Tuning a Minibinder for Ribosomal Protein L18e

The target is 50S ribosomal protein L18e from a Thermoplasmata archaeon: MAPILDKQNPELSHAVRELQIAAKVNDAAIWGAVAQRLGRARHQTNPVNVGHLNRLVRGEEVVVVPGKLLADGSISKPITVAAFQCSPAARSKIQAAGGVVLTIHELIKSKPDGAGVRIFG

The starting binder has 68 residues: HRALRRAIRRYRNDLLVLVNVDLKRLQNLLAAGDPSGAQIRRAVRRFQRDLRQARRRYVRALRRIARQ

Co-folded model of the target and the binder:
């Protein structure tokens, strides 16, 4: 009996599977941790706002958000952030600060061992 | 040759950082339509630093393999 959620959210299922595979293939526990947080519970997901990232990151860090990145607050630090979902306003604020928004797929391909990547969310 | 394949794979990953991060940063600044000179210089310096580091890691790995 396949869960109806798999049909209604194939992007989530695909992202979780890709992360689990990447964790095994690259011997990189961080991708397993991201997969666990992303698959946690939709109603228990805590969105991350750009203002929150700005307060906690140091300059040009690489971060991963296992959920939704939202635009509340301001950001001046040119971070590289990969998020499962990213509002258009959050993307614009990150880009205006000189930062970069990636998909989780793009981050895994660029940094398969996850070295230096921090999880927010 | 396992060690050589690992060195090439790591270099490819470092080059993906240049494309997915460093060049994308420059593209985003240009798309914003009015980047400051400081923003451009910082983005160029990041590109140059990452390119130098990628080359250094690859050459170092190749020299290590050649000594074996």
């Amino acid at each position: 009996m396949a869960p109806i959620l798999d049909k209604q959210n194939p992007e989530l299922s695909h992202a979780v599977r890709e992360l689990q595979i990447a964790a095994k293939v690259n011997d990189a526990a961080i991708w397993g941790a991201v997969a666990q947080r992303l698959g946690r519970a939709r109603h228990q997901t805590n969105p991350v706002n750009v203002g929150h990232l700005n307060r906690l990151v140091r300059g040009e860090e690489v971060v991963v958000v296992p959920g939704k990145l939202l635009a509340d607050g301001s950001i001046s630090k040119p971070i590289t952030v990969a998020a499962f979902q990213c509002s258009p306003a959050a993307r614009s604020k990150i880009q205006a600060a000189g930062g970069v928004v990636l998909t989780i797929h793009e981050l895994i391909k660029s940094k398969p061992d996850g070295a230096g990547v921090r999880i927010f969310g | 040759h396992r060690a050589l394949r690992r060195a090439i794979r790591r270099y490819r990953n470092d080059l993906l950082v240049l494309v997915n991060v460093d060049l994308k940063r420059l593209q985003n600044l240009l798309a914003a339509g009015d980047p400051s000179g400081a923003q451009i210089r910082r983005a160029v310096r990041r590109f140059q630093r990452d390119l130098r580091q990628a080359r250094r890691r690859y050459v170092r790995a190749l020299r290590r393999i050649a000594r074996q």

The binder's first helix crosses target strand residues Thr80 and Val100 and a target helix bearing Glu106, Lys109 and Ser110. Its second helix reaches Glu60 in a target loop. Below, residues numbered 60 or higher are the target's, and the others are the binder's unless stated. All structures and binding effects are model predictions, so experiments might show something different.

Problem: Val21, in the first helix, rests against Thr80. What does V21E do?

Solution: Predicted binding is weaker. The mutant has no reliable placement, perhaps because a charge is costly to bury here.

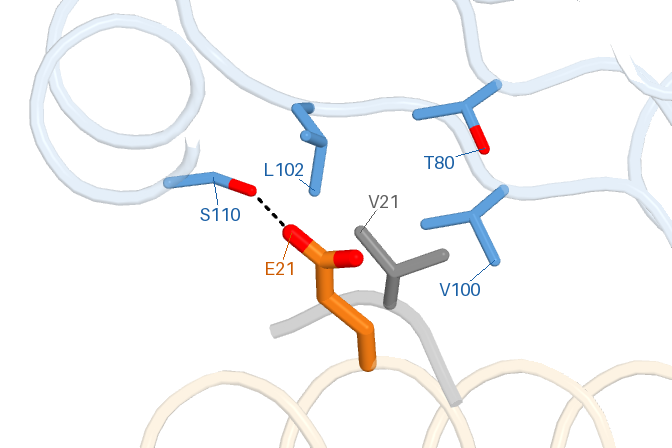
V21E near Thr80, Val100 and Leu102, with the old side chain gray, the new one orange and target residues blue. Each close-up shows one of several predicted models, with close polar atoms joined by dashes; only those that persist from model to model count as bonds in the text.

Problem: Arg10 has no lasting target contact, while Val21 meets Thr80. How do R10Q and V21I fare together?

Solution: The modelled interface improves, and both are kept. Ile21 reaches Leu102 as well as Thr80, while Gln10 stays unengaged. Extra hydrophobic packing is plausible as the cause, though neither mutation is tested alone.

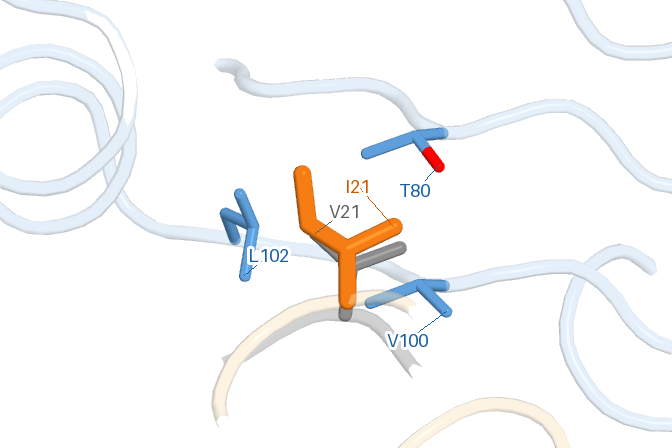
V21I beside target Thr80, Val100 and Leu102.

Problem: Ile21 now spans Thr80 and Leu102. What about I21P?

Solution: The calculation strongly disfavors it and finds no dependable binding arrangement. Proline lacks a backbone amide hydrogen and probably disrupts the helix here.

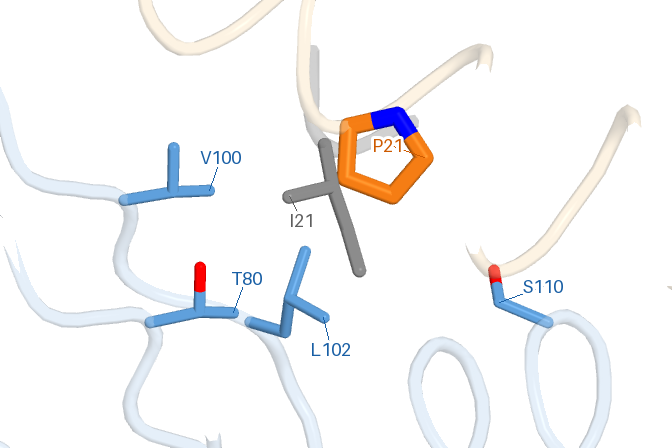
I21P laid onto the earlier pose, near target Thr80 and Leu102.

Problem: Lys24 lies against Val100 in the best design so far. What follows from K24R?

Solution: Predicted binding is stronger, so arginine stays. It retains Val100, hydrogen-bonds to the Val101 backbone and forms a salt bridge with Glu106, although Arg25 loses its bond to the Gly98 backbone. The broad guanidinium group seems suited to serving several partners.

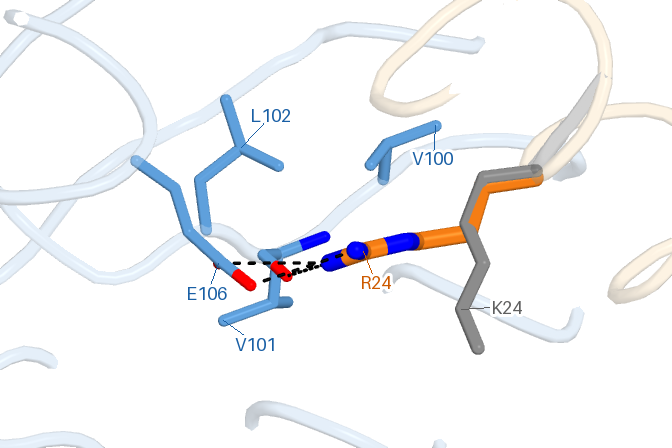
K24R with target Val100, Val101 and Glu106.

Problem: Asn13 sits against Pro112, in a target loop. What happens with N13G?

Solution: The modelled interface improves greatly, and the mutation is carried forward. Gly13 only grazes Lys109, Ser110 and Pro112. Arg25 gains Val100 packing and a hydrogen bond to the Pro78 backbone, while Arg42 lets go of Glu60. Removing the side chain may let the helix settle more comfortably.

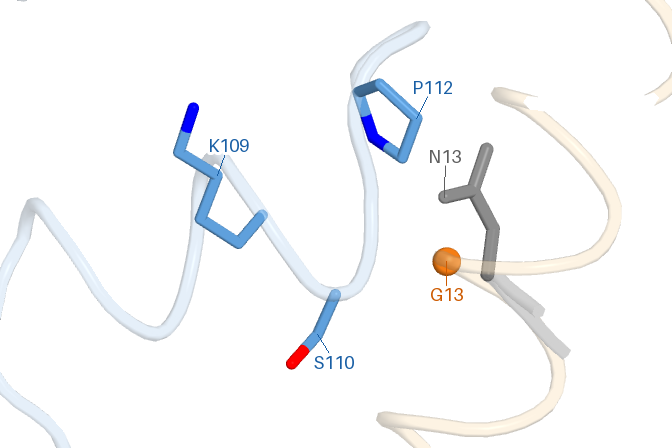
N13G near target Lys109, Ser110 and Pro112.

Problem: Leu16 contacts Lys109 and Ser110, and Asn20 hydrogen-bonds to Ser110. What do L16E and N20T bring?

Solution: The pair is predicted to be highly deleterious. Glu16 adds a salt bridge to Lys109, but Thr20 trades the Ser110 bond for contact with Glu106, and Arg25 loses Pro78. The new charge pair may not repay the lost hydrogen bonds.

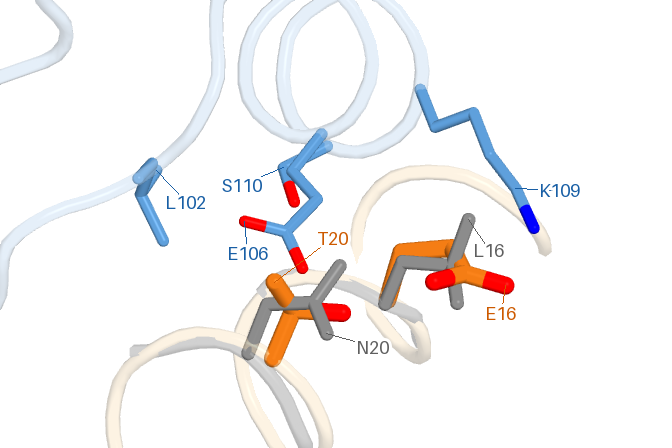
L16E and N20T beside target Glu106, Lys109 and Ser110.

Problem: Arg24 engages Val100 and Glu106, and second-helix Arg46 pairs with Glu60. How does R24F with R46K compare?

Solution: Predicted binding is much weaker. Both positions keep their packing but lose their salt bridges, and Arg25 moves from Thr80 and Val100 toward Glu60 and Pro78. Lost charge pairing is a likely cause, with either mutation potentially responsible.

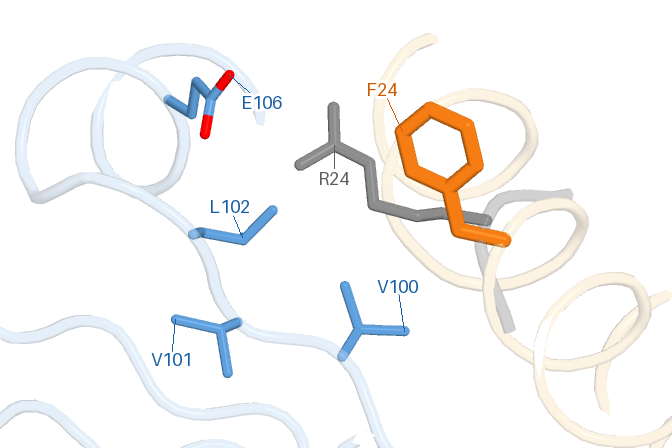
R24F with target Val100 and Glu106.

Problem: Binder Arg9 touches the target's Val25. What is the effect of R9K?

Solution: It is disfavored by the calculation. Lys9 hydrogen-bonds to the target's Asn26 instead, and Arg25 loses its Pro78 bond. Preserving charge is apparently not enough.

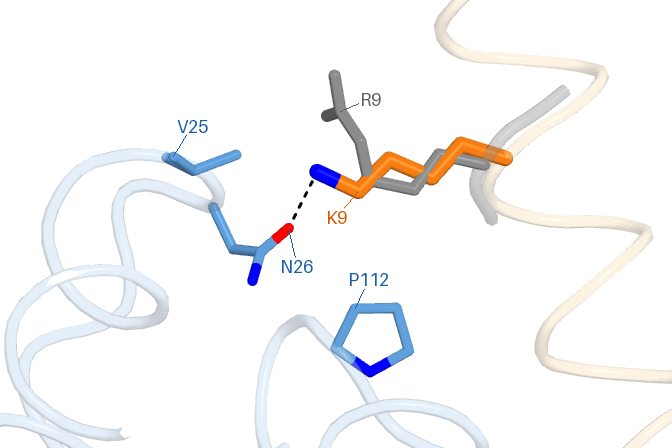
R9K near target Val25, Asn26 and Pro112.

Problem: Asp14 only brushes Ser110. Does D14Q matter?

Solution: The modelled interface deteriorates sharply. Gln14 makes the same faint contact, while Arg25 loses Pro78 and Val100. Nothing local explains so large an effect.

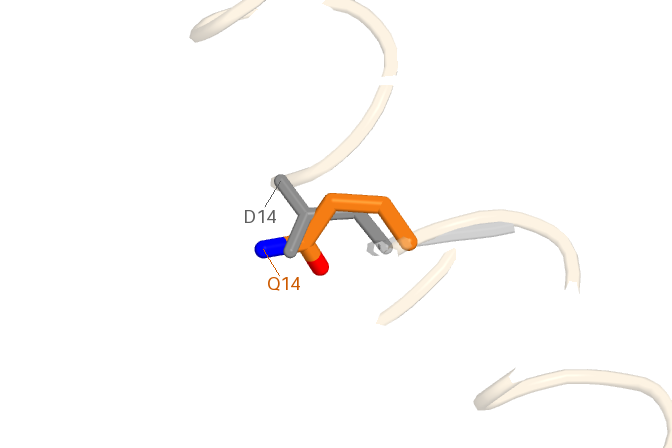
D14Q, with no target residue close enough to draw.

Problem: Leu16 lies on Lys109 and Ser110, and Ala32 just reaches Ala96. What comes of L16S plus A32L?

Solution: This mutant is strongly disfavored by the calculation. Leu32 packs against Ala96 and Arg42 regains Glu60, but Ser16 loses Lys109, and the Asn20–Ser110 and Arg25–Pro78 bonds disappear. Serine may be too small to support this pose.

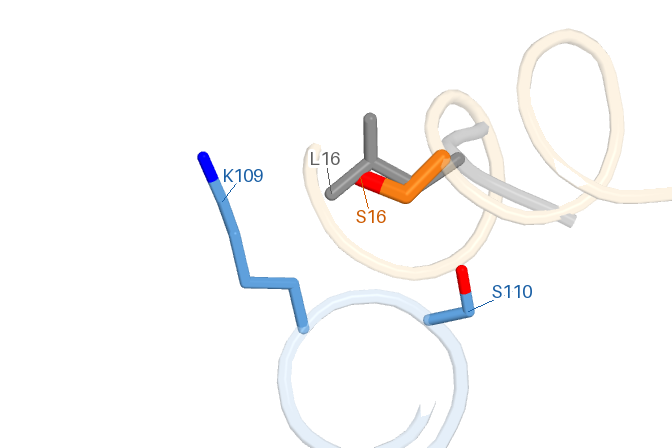
L16S beside target Lys109 and Ser110.

Problem: Val17 leans on Ser110. How does V17M do?

Solution: Much weaker binding is predicted. Met17 still meets Ser110, and Arg25 slips off Val100. The longer, flexible chain seems to find nothing extra to hold.

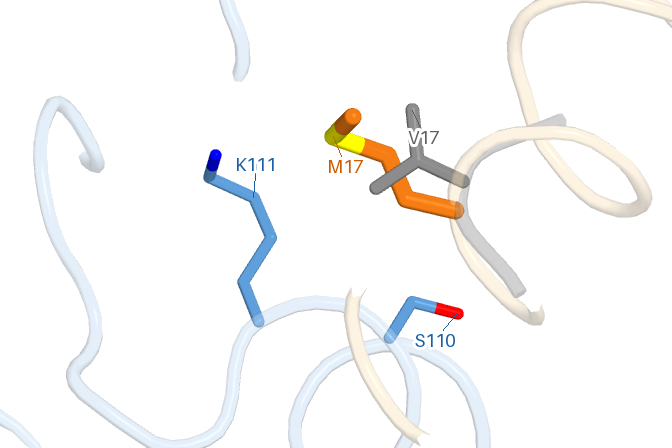
V17M near target Ser110 and Lys111.

Problem: Gly13 skims Lys109, Ser110 and Pro112, Leu16 contacts the first two, and Val17 meets Ser110. What if G13Q, L16S and V17I are combined?

Solution: The combination is predicted to be very deleterious. Gln13 packs against Pro112, Ser16 hydrogen-bonds to Ser110 and Ile17 adds Lys111, yet Arg25 loses Pro78. Restoring bulk at position 13 may undo glycine's advantage, though the effects cannot be separated.

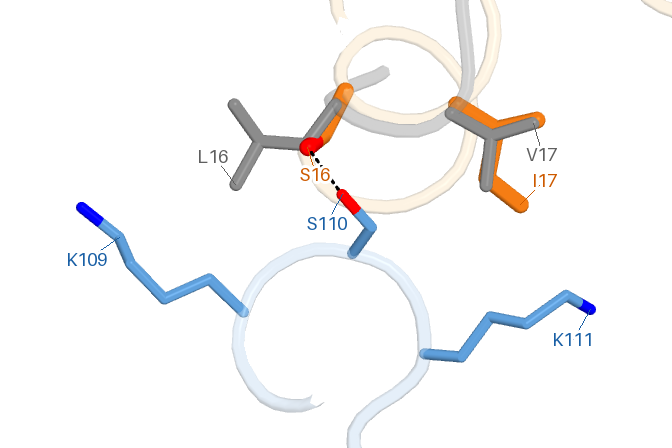
L16S and V17I with target Lys109, Ser110 and Lys111.

Problem: Val17 still rests on Ser110. What about V17L?

Solution: Predicted binding is far weaker. Leu17 keeps that contact, but Leu16 loses it and Arg25 loses Pro78. A larger residue may nudge the helix out of position.

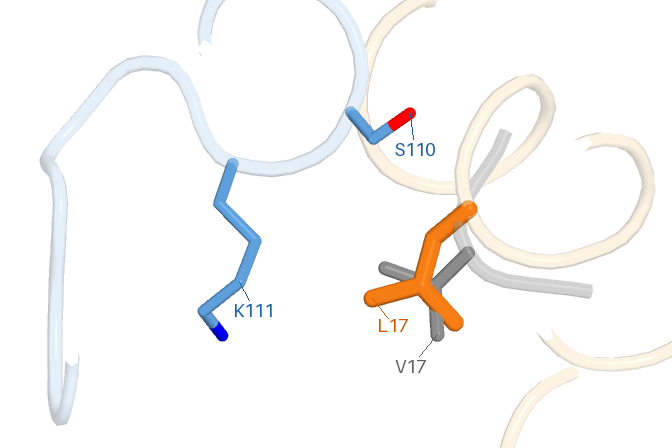
V17L near target Ser110 and Lys111.

Problem: Gly13 lies close to Lys109, Ser110 and Pro112, while Arg24 holds Val100 and Glu106. What do G13Y and R24D do?

Solution: The calculation heavily disfavors them, and no trustworthy pose emerges. Tyrosine could crowd the target, and aspartate could repel Glu106.

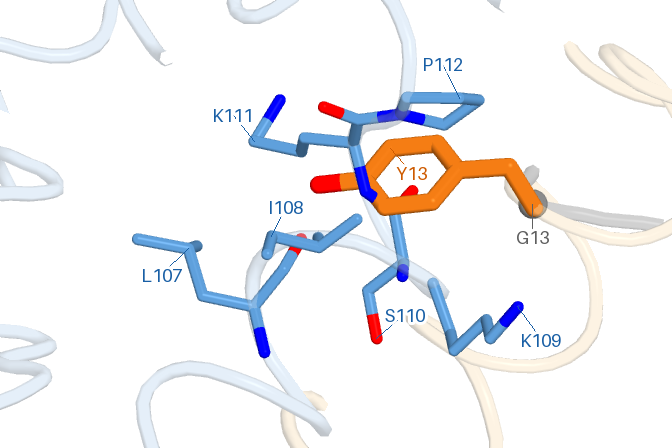
G13Y laid onto the earlier pose, near target Lys109, Ser110 and Pro112.

Problem: Asp14 grazes Ser110, Val17 packs against it and Asn20 hydrogen-bonds to it. How do D14Q, V17M and N20K fare together?

Solution: They are predicted to be beneficial, and all three are kept. The binder shifts. Gln14 bonds to the Ser110 backbone and touches Pro112, Met17 spreads over Glu106, Lys109 and Ser110, and Lys20 forms a salt bridge with Glu106. Leu18 gains Ser110, Leu16 disengages and Ile21 leaves Thr80. D14Q and V17M were each strongly disfavored alone, so their value probably depends on the new pose.

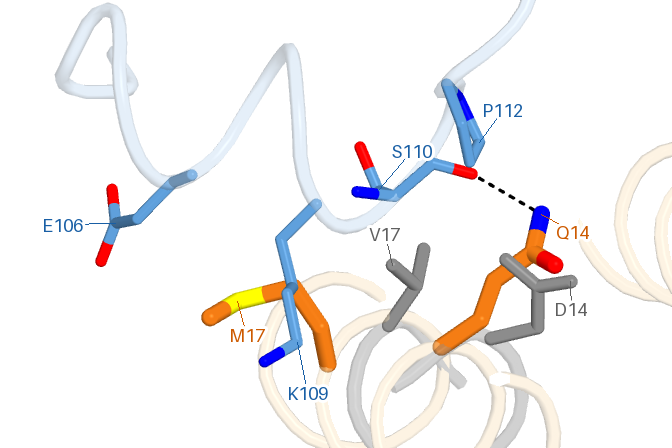
V17M and D14Q by target Glu106, Lys109, Ser110 and Pro112, with the old binder laid onto the new pose.

Problem: Ala32 now sits against Ala96. What does A32L do alone?

Solution: It is predicted to be neutral, and alanine stays. Leucine reaches only the same partner, suggesting its bulk adds little.

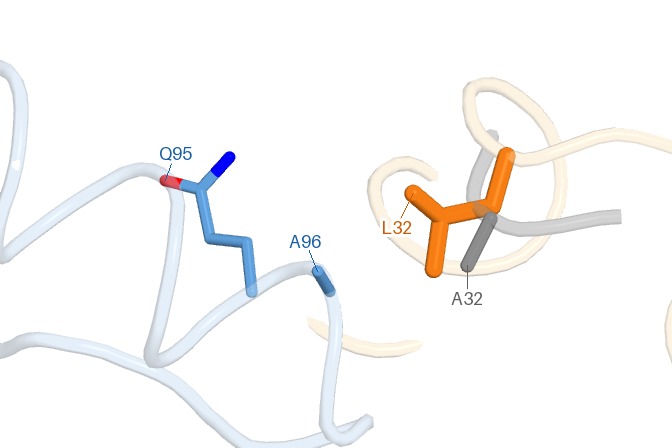
A32L beside target Gln95 and Ala96.

Problem: Leu18 contacts Ser110. How does L18M compare?

Solution: Predicted binding is essentially unchanged, so leucine remains. Methionine touches Ser110 too and seems an equivalent hydrophobic partner.

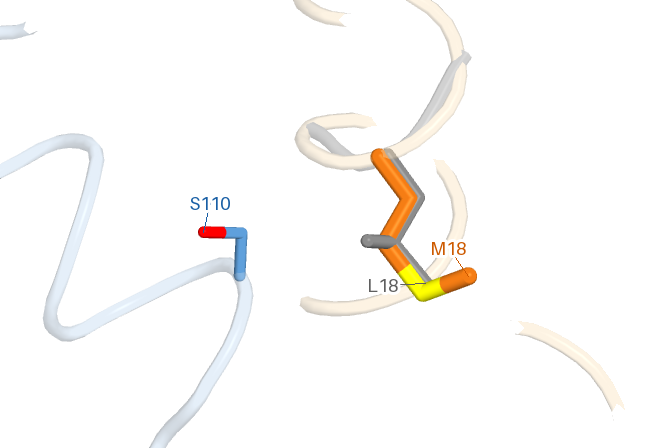
L18M beside target Ser110.

Problem: Asn28 meets Gln95 and hydrogen-bonds to the Gly99 backbone. What happens with N28P?

Solution: The calculation shows no clear preference, and asparagine is retained. Pro28 loses the bond and scarcely reaches Gln95, while Ala32 leaves Ala96. Arg25 regains Val100, which may compensate.

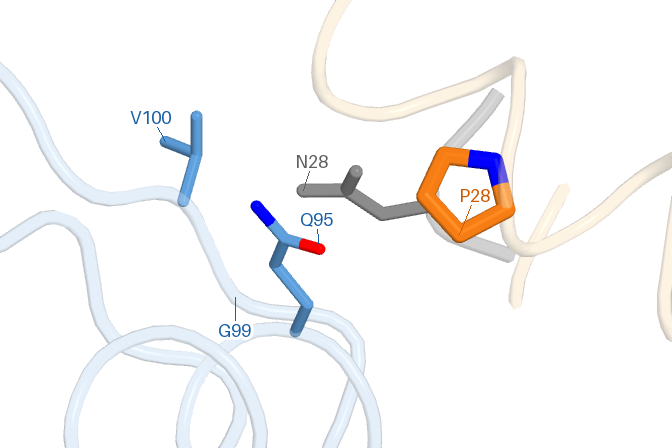
N28P near target Gln95, Gly99 and Val100.

Problem: Ile21 presses against Leu102. What follows from I21T?

Solution: The modelled interface deteriorates badly. Thr21 still touches Leu102, and Arg57 gains a salt bridge with Asp113, but a smaller, polar side chain probably suits this hydrophobic spot poorly.

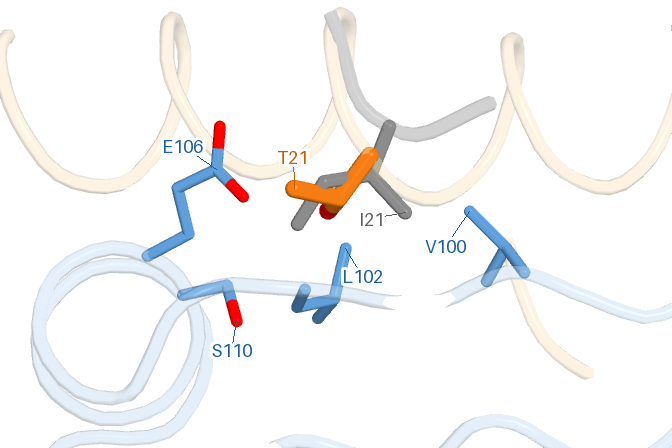
I21T with target Val100, Leu102 and Glu106.

The best design overall carries R10Q, N13G, D14Q, V17M, N20K, V21I and K24R. Its interface is confidently modelled, and its predicted binding is far stronger than the starting binder's.

Its sequence is: HRALRRAIRQYRGQLLMLVKIDLRRLQNLLAAGDPSGAQIRRAVRRFQRDLRQARRRYVRALRRIARQ

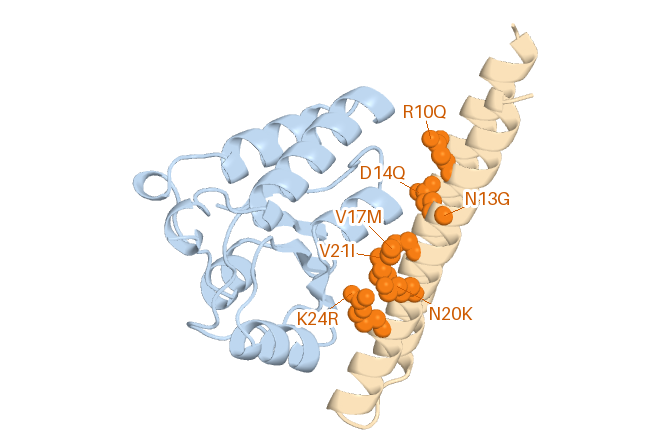
The final complex, with the target pale blue, the binder pale orange and side chains that differ from the start as orange spheres.

The predictions favor a helix that places hydrophobic Ile21 on target Leu102 and offers Lys20 and Arg24 to target Glu106, with Arg24 also reaching Val100 and the Val101 backbone. Around target Ser110, they favor tiny Gly13, plus hydrogen-bonding Gln14 and flexible Met17 when those two arrive together with Lys20. Arg25 and Asn28 add hydrogen bonds to Thr80 and Gly99, though Asn28 appears replaceable. On the second helix, Arg42, Arg46 and Arg49 gather around target Glu60, while Asp50 and Gln53 engage target Lys111.

The calculations argue against glutamate, threonine or proline at position 21, and against enlarging Val17 on its own. Mutants that restore bulk at position 13 or remove the positive charge at 24 are also disfavored, though each carries other mutations. An added contact is no guarantee of a predicted gain, so each side chain is best judged alongside its neighbors and the pose they share.